Target, the Novel toxin 16 domain-containing protein of Bradyrhizobium sp.: MVAVQQCSDAVKNFLQNNVNQICKPYPRRCRPGDSCQSMDDRIVQFSQCANARKTIDDVCFGGGDYGHQIAYTSARQDAAICVGLTPTAHRHDDS

Starting binder, a nanobody (VHH) of 122 residues: QVQLVESGGGLVQAGGSLRLSCAASGRTSSILLIGWFRQAPGKERDIVAAIIFRLDIAYYADSVKGRFTISRDNAKNTVYLQMNSLKPEDTAVYYCNAELRRGPDDPQSDSWGQGTQVTVSS

Modelled complex:
């Protein structure tokens, strides 16, 4: 079943442009050996992309759009991979 | 129904600041998003900023990033647009409008208020 757009076209296009800006430069997945800084940067990028995807799905499609849901889940998983590879001992306490 | 009233516009020198207010009343629990839009003479109405009520996350058009900040005061059902480093090209009538939670059979509202004029002189 195809989700029905529930928001105005202006709002949908605005939120889609933000998805494209945030998610289009999609980082490669974290791997063992990546620096702690690069993994922290990717956690932020993946999380921001996941939030943008969930936002447009919630506001415009009632949480039911398959494409946005898959992309949301993928970005969440990619952030979690980085978190799992970044042991707490590698982080500085000087926030 | 939700009613939105804009205020805070005026005349300001380039480089100056203004804060616009969008006061919401009625069934405000149905609001998913409030957006600020602007329309200059002879141009289409463009959205410049939006705030997502459930997540309290803001998004901006590229033309205003770093200069404009959208925020809300939950206690007063009011959304603000802080506009800094204003340029003559920001001159427009500014409107707020909301996306509301509704069922698939509910009609979409397209009504706009009068807006608030912002004029930036060089």

The site lay mainly on the target's helices, where V11, F14, L15, I22 and V59 offered nonpolar surface beside the polar N18, N51 and T55 and the charged K54 and D58. A loop carrying Q6, C7 and S8 completed it. The starting nanobody met the helices through CDR1, CDR2 and framework residue I47, and reached the loop through CDR3. Residues are numbered sequentially along each chain, not by an antibody scheme.

All structures and changes in binding described here were computed, and none was checked by experiment. Each variant was made from the running best, initially the starting binder, and compared with it.

## Variant 1: L32->Y and Y59->G

Following L32->Y in CDR1 and Y59->G in CDR2, the target was predicted to be bound far more weakly. Binder L32 had rested against target V59, while binder Y59 had packed against target F14, L15, N18, I22 and T55 and hydrogen-bonded to T55. The variant could not be placed reliably on the target. Removing so well-connected a ring was a plausible cause, but the edits came together and could not be judged separately. Both were discarded.

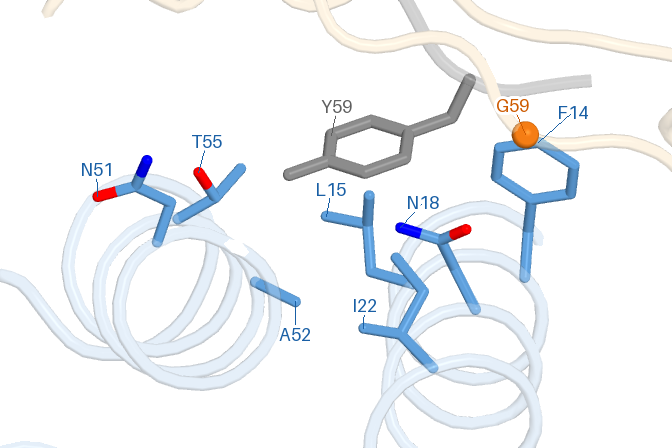
Y59->G near target F14, L15, N18, I22 and T55, with the old side chain in gray, the new one in orange and target residues in blue. Throughout, dashed lines are the polar contacts of just the one model drawn; the description keeps to bonds found in a majority of the models.

## Variant 2: R102->T

Benchmarked against the running best, the R102->T variant ranked lower for predicted binding. This CDR3 arginine had hydrogen-bonded to the backbone of target Q6, whereas threonine made no lasting contact. The shorter side chain probably could not reach the loop, and arginine was retained.

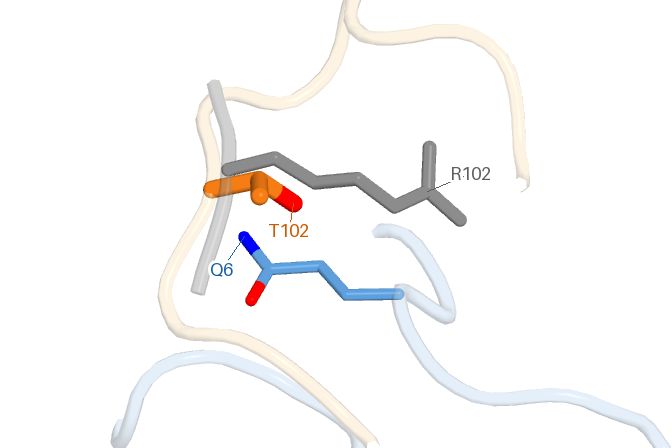
R102->T beside target Q6.

## Variant 3: D110->I

Per the model, D110->I probably raised affinity for the target. Neither residue at this CDR3 position touched the target consistently, so the contacts did not explain the gain. Exchanging a negative charge for a branched hydrocarbon may have influenced the loop's conformation. The variant became the running best.

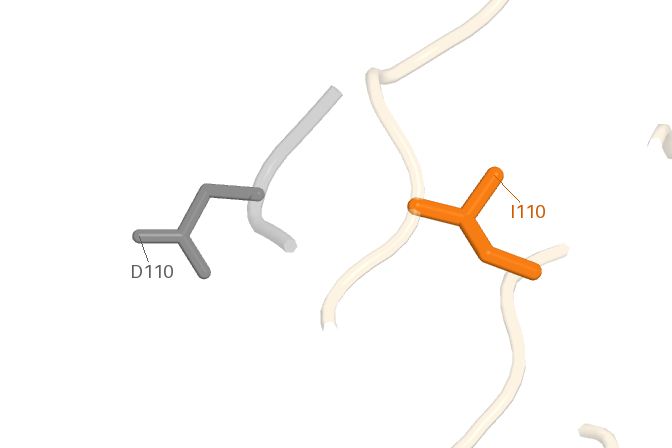
D110->I, with the old binder laid onto the new pose and no target residue close enough to be drawn.

## Variant 4: Y59->F

Y59->F yielded a binder expected to grip the target far less firmly than the running best. In addition to its packing, the CDR2 tyrosine had hydrogen-bonded to target T55 and to the backbone of target A52. With phenylalanine, no dependable pose emerged. Since the two residues differ only by a hydroxyl, the result suggested that this polar tip was needed to fix the ring against the helices. Tyrosine stayed.

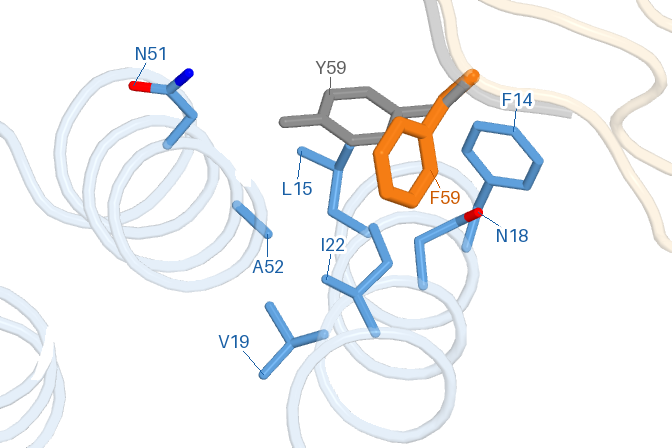
Y59->F near target F14, L15, N18, I22, N51 and A52, with the variant laid onto the earlier design's pose.

## Variant 5: I52->V

The predicted binding outcome for I52->V in CDR2 was a gain over the running best. Valine packed against target T55, as isoleucine had, and binder L33 acquired a contact with target V59. Trimming one carbon may have allowed the neighboring loops to settle more closely onto the helix. The edit was carried forward alongside D110->I.

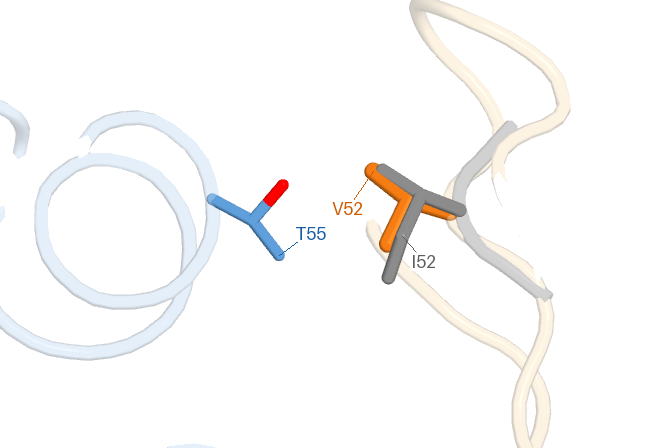
I52->V beside target T55.

## Variant 6: A58->P and E99->N

Pairing A58->P in CDR2 with E99->N in CDR3 made computed binding far worse. Binder A58 had had no regular target contact, but E99 had lain against target C7, V11 and V59 and hydrogen-bonded to both the side chain and backbone of S8. The variant had no well-defined binding pose. Asparagine, shorter and uncharged, may have failed to hold S8, or proline may have distorted the backbone next to binder Y59. The causes could not be separated, and neither edit was kept.

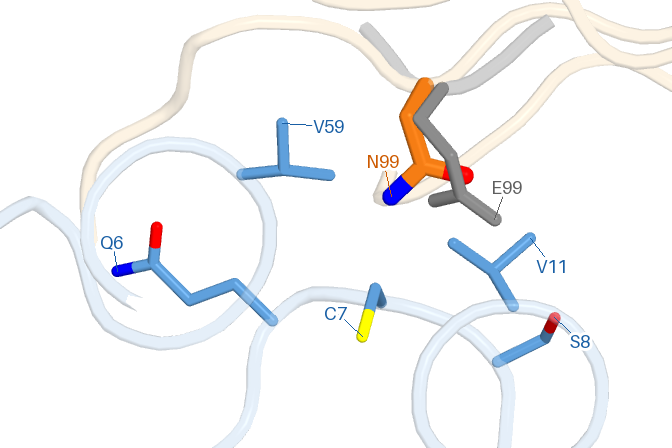
E99->N near target Q6, C7, S8, V11 and V59.

## Variant 7: E99->V

After E99->V, the target was expected to be bound less well than by the running best. Valine still touched target V59 but lost C7, V11 and the hydrogen bonds to S8.

The pose also shifted. Binder L32, V52 and L55 gained contacts with target D58, L15 and T55, respectively, while binder L33 left target L15, and I47 and A50 left target F14. The glutamate therefore appeared to help set the orientation of the whole nanobody, and it was retained.

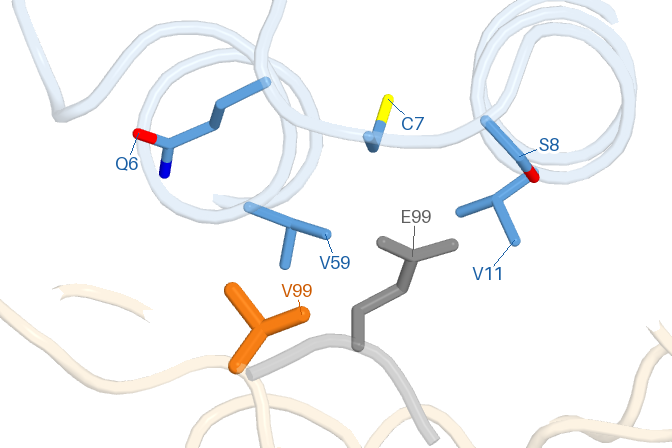
E99->V near target Q6, C7, S8, V11 and V59.

## Variant 8: Y59->D

Set against the running best, the Y59->D variant ranked far lower for predicted binding. Aspartate retained packing with target F14 and N18 but lost L15, I22, A52 and T55. The tyrosine's hydrogen bonds, at this stage to target T55 and the N51 backbone, also disappeared. A short, charged side chain was probably unable to fill this largely nonpolar space or reach the polar groups beyond it. The edit was rejected.

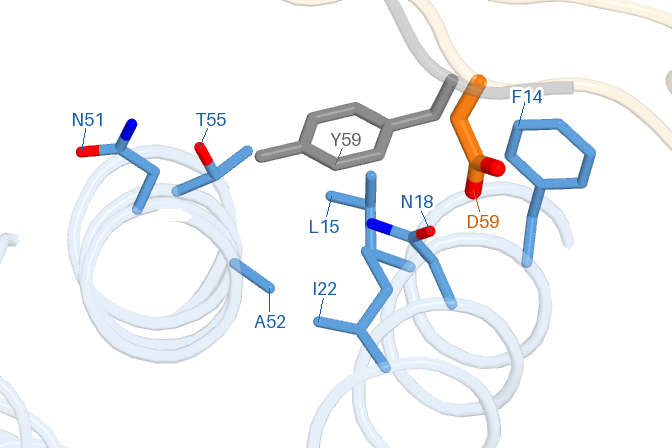
Y59->D among target F14, L15, N18, I22, N51, A52 and T55.

## Variant 9: S109->T

According to the model, S109->T probably left affinity about the same. Neither serine nor threonine at this CDR3 position engaged the target steadily, so the added methyl group had no evident partner. The running best was unchanged.

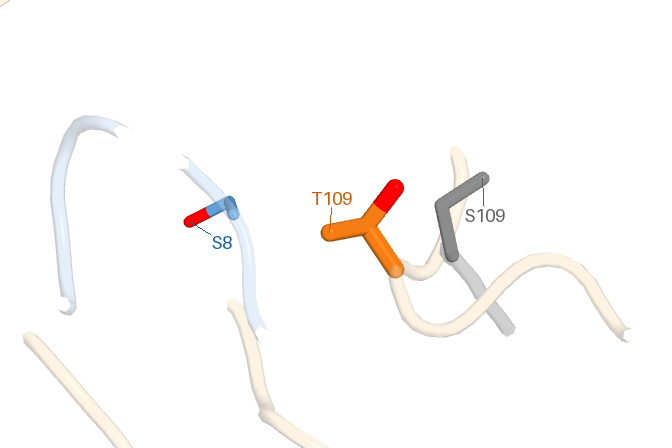
S109->T near target S8.

## Variant 10: L33->H

L33->H produced a binder predicted to hold the target much less firmly. The CDR1 leucine had sat against target V11, L15 and V59, an entirely hydrocarbon patch, and the histidine variant found no convincing pose. A flat, polar imidazole was probably a poor match for a surface with no side chains able to hydrogen-bond to it. Leucine was kept.

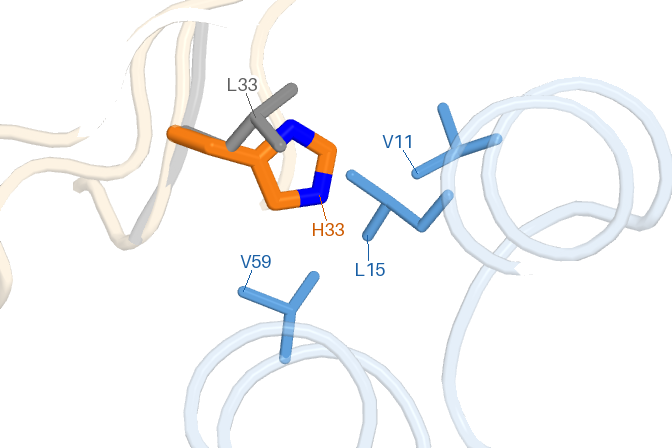
L33->H near target V11, L15 and V59, with the variant laid onto the earlier design's pose.

## Variant 11: V52->D and L55->R

For the CDR2 edits V52->D and L55->R together, the computed result was a gain in binding. Aspartate preserved the packing against target T55 and added a hydrogen bond to it. Binder L55 had only grazed target N51, whereas arginine packed along target K54 and formed a salt bridge with target D58, at the price of lying near the lysine's like charge. Elsewhere, the backbone of binder Y60 gained a hydrogen bond to target N18, and binder L33 lost contact with target V11.

Both new side chains suited this polar face of the helix, although neither could be credited alone. The double variant became the running best.

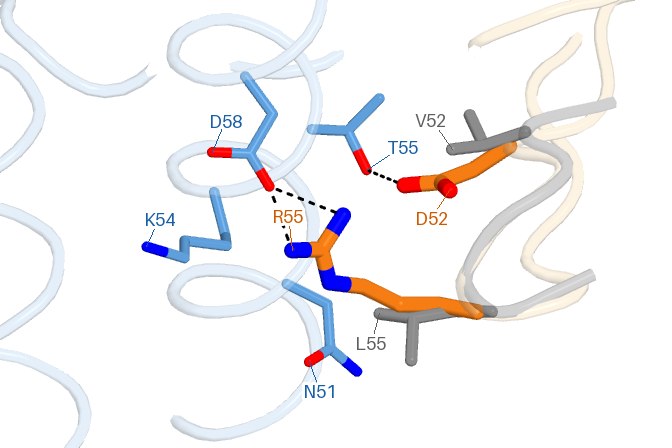
L55->R and V52->D near target N51, K54, T55 and D58.

## Variant 12: S29->F

With S29->F in CDR1, predicted binding was roughly equivalent to that of the running best. Like the serine, the phenylalanine made no persistent target contact. A large hydrophobic ring apparently offered little without a surface to pack against, and the edit was not adopted.

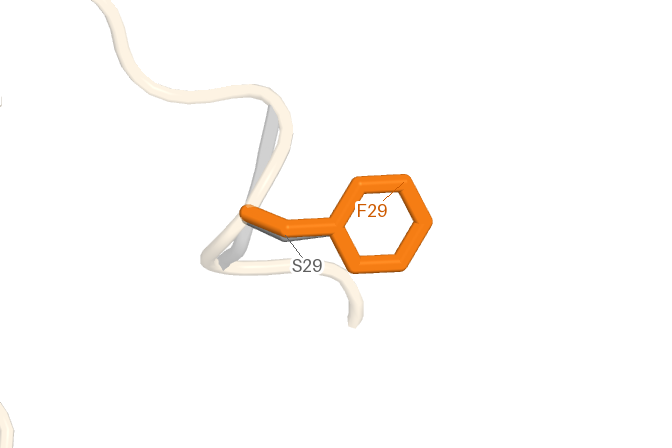
S29->F, with no target residue close enough to be drawn.

## Variant 13: R102->N

Following R102->N, the target was predicted to be bound far less well. The CDR3 hydrogen bond to the target Q6 backbone was lost and the pose changed, leaving the asparagine against target A79 with its backbone hydrogen-bonded to target S47. These new contacts evidently did not compensate. As with threonine, a shorter, neutral residue seemed unable to tether CDR3 to the target's loop, so arginine remained.

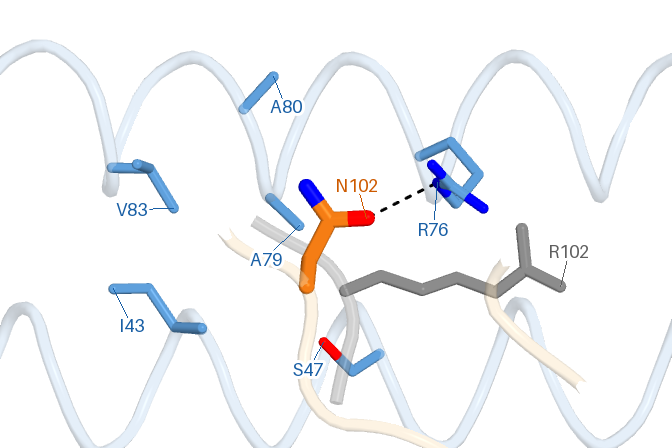
R102->N near target S47, R76, A79 and A80, with the old binder laid onto the new pose.

## Variant 14: Y59->H

The Y59->H variant ranked far below the running best in predicted binding. Histidine kept the packing against target F14, L15, N18 and T55, but lost I22, A52 and the hydrogen bonds to T55 and the N51 backbone. Read with the phenylalanine and aspartate variants, this suggested that the position needed both a full-sized ring and a hydroxyl at its far end. Tyrosine was again retained.

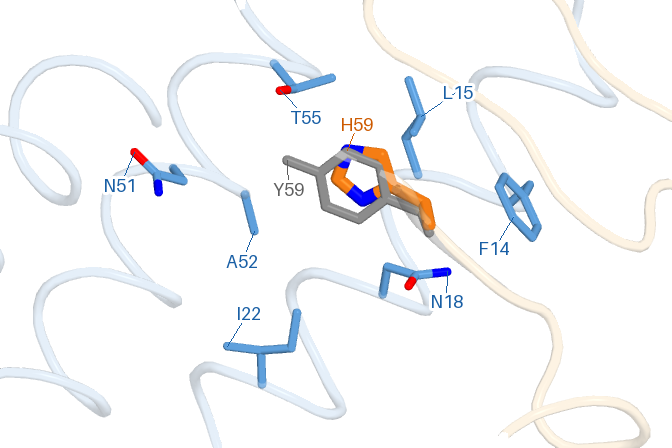
Y59->H among target F14, L15, N18, I22, N51, A52 and T55.

## Variant 15: D52->L

In the model, D52->L probably lowered affinity. Leucine still packed against target T55 but could not hydrogen-bond to it, and binder R55 lost its packing with target K54. Together with the earlier gain from shortening isoleucine to valine, this pointed to a preference for a compact residue here, probably helped by a hydrogen-bond acceptor. Aspartate stayed.

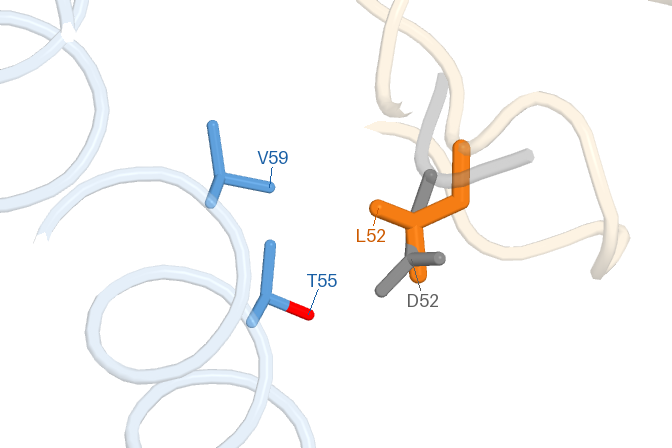
D52->L near target T55 and V59.

## Variant 16: D105->N

D105->N gave a binder expected to grip the target about as firmly as the running best. Neither side chain at this CDR3 position made a sustained target contact, and the charge seemed to matter little. The edit was not carried forward.

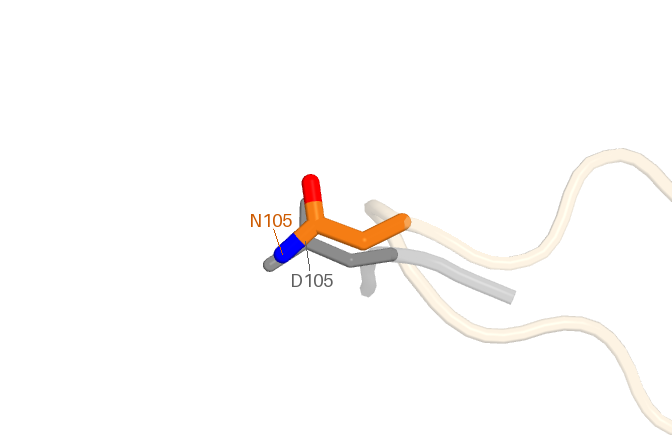
D105->N, with no target residue close enough to be drawn.

## The resulting design

The best design overall was variant 11, which differed from the start by I52->D (by way of valine), L55->R and D110->I. Its predicted binding was far better than that of the starting nanobody, and its interface was modeled with confidence.

Final sequence: QVQLVESGGGLVQAGGSLRLSCAASGRTSSILLIGWFRQAPGKERDIVAAIDFRRDIAYYADSVKGRFTISRDNAKNTVYLQMNSLKPEDTAVYYCNAELRRGPDDPQSISWGQGTQVTVSS

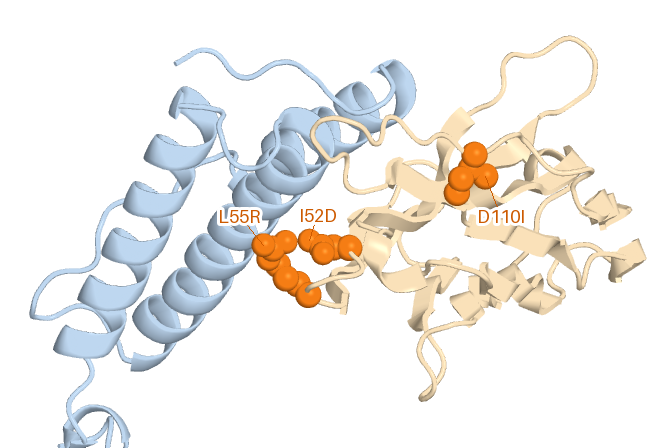
The whole final complex, with the target in pale blue, the binder in pale orange and the side chains that differ from the start as orange spheres.

## What the predictions favored

At the center of the site, the predictions favored tyrosine at binder position 59, with its ring against target F14, L15, N18 and I22 and hydrogen bonds to T55 and the nearby backbone. Nonpolar packing surrounded it. Binder L33 covered target L15 and V59, with further contacts from binder L32 on target V59 and from I47 and A50 on target F14.

On the polar face of the site, the favored combination was a compact aspartate at binder position 52, bonded to target T55, and an arginine at 55, paired with target D58. At the target's loop, the predictions preferred long, charged side chains in CDR3, with E99 holding target S8 and R102 reaching the Q6 backbone. Isoleucine at binder position 110 was also favored, for reasons the contacts did not reveal.

The predictions argued against replacing binder Y59, even with another aromatic residue, and against histidine at 33, leucine at 52, or shorter neutral residues at 99 and 102. The edits tried at binder positions 29, 105 and 109, which made no lasting contact with the target, had little effect on computed binding.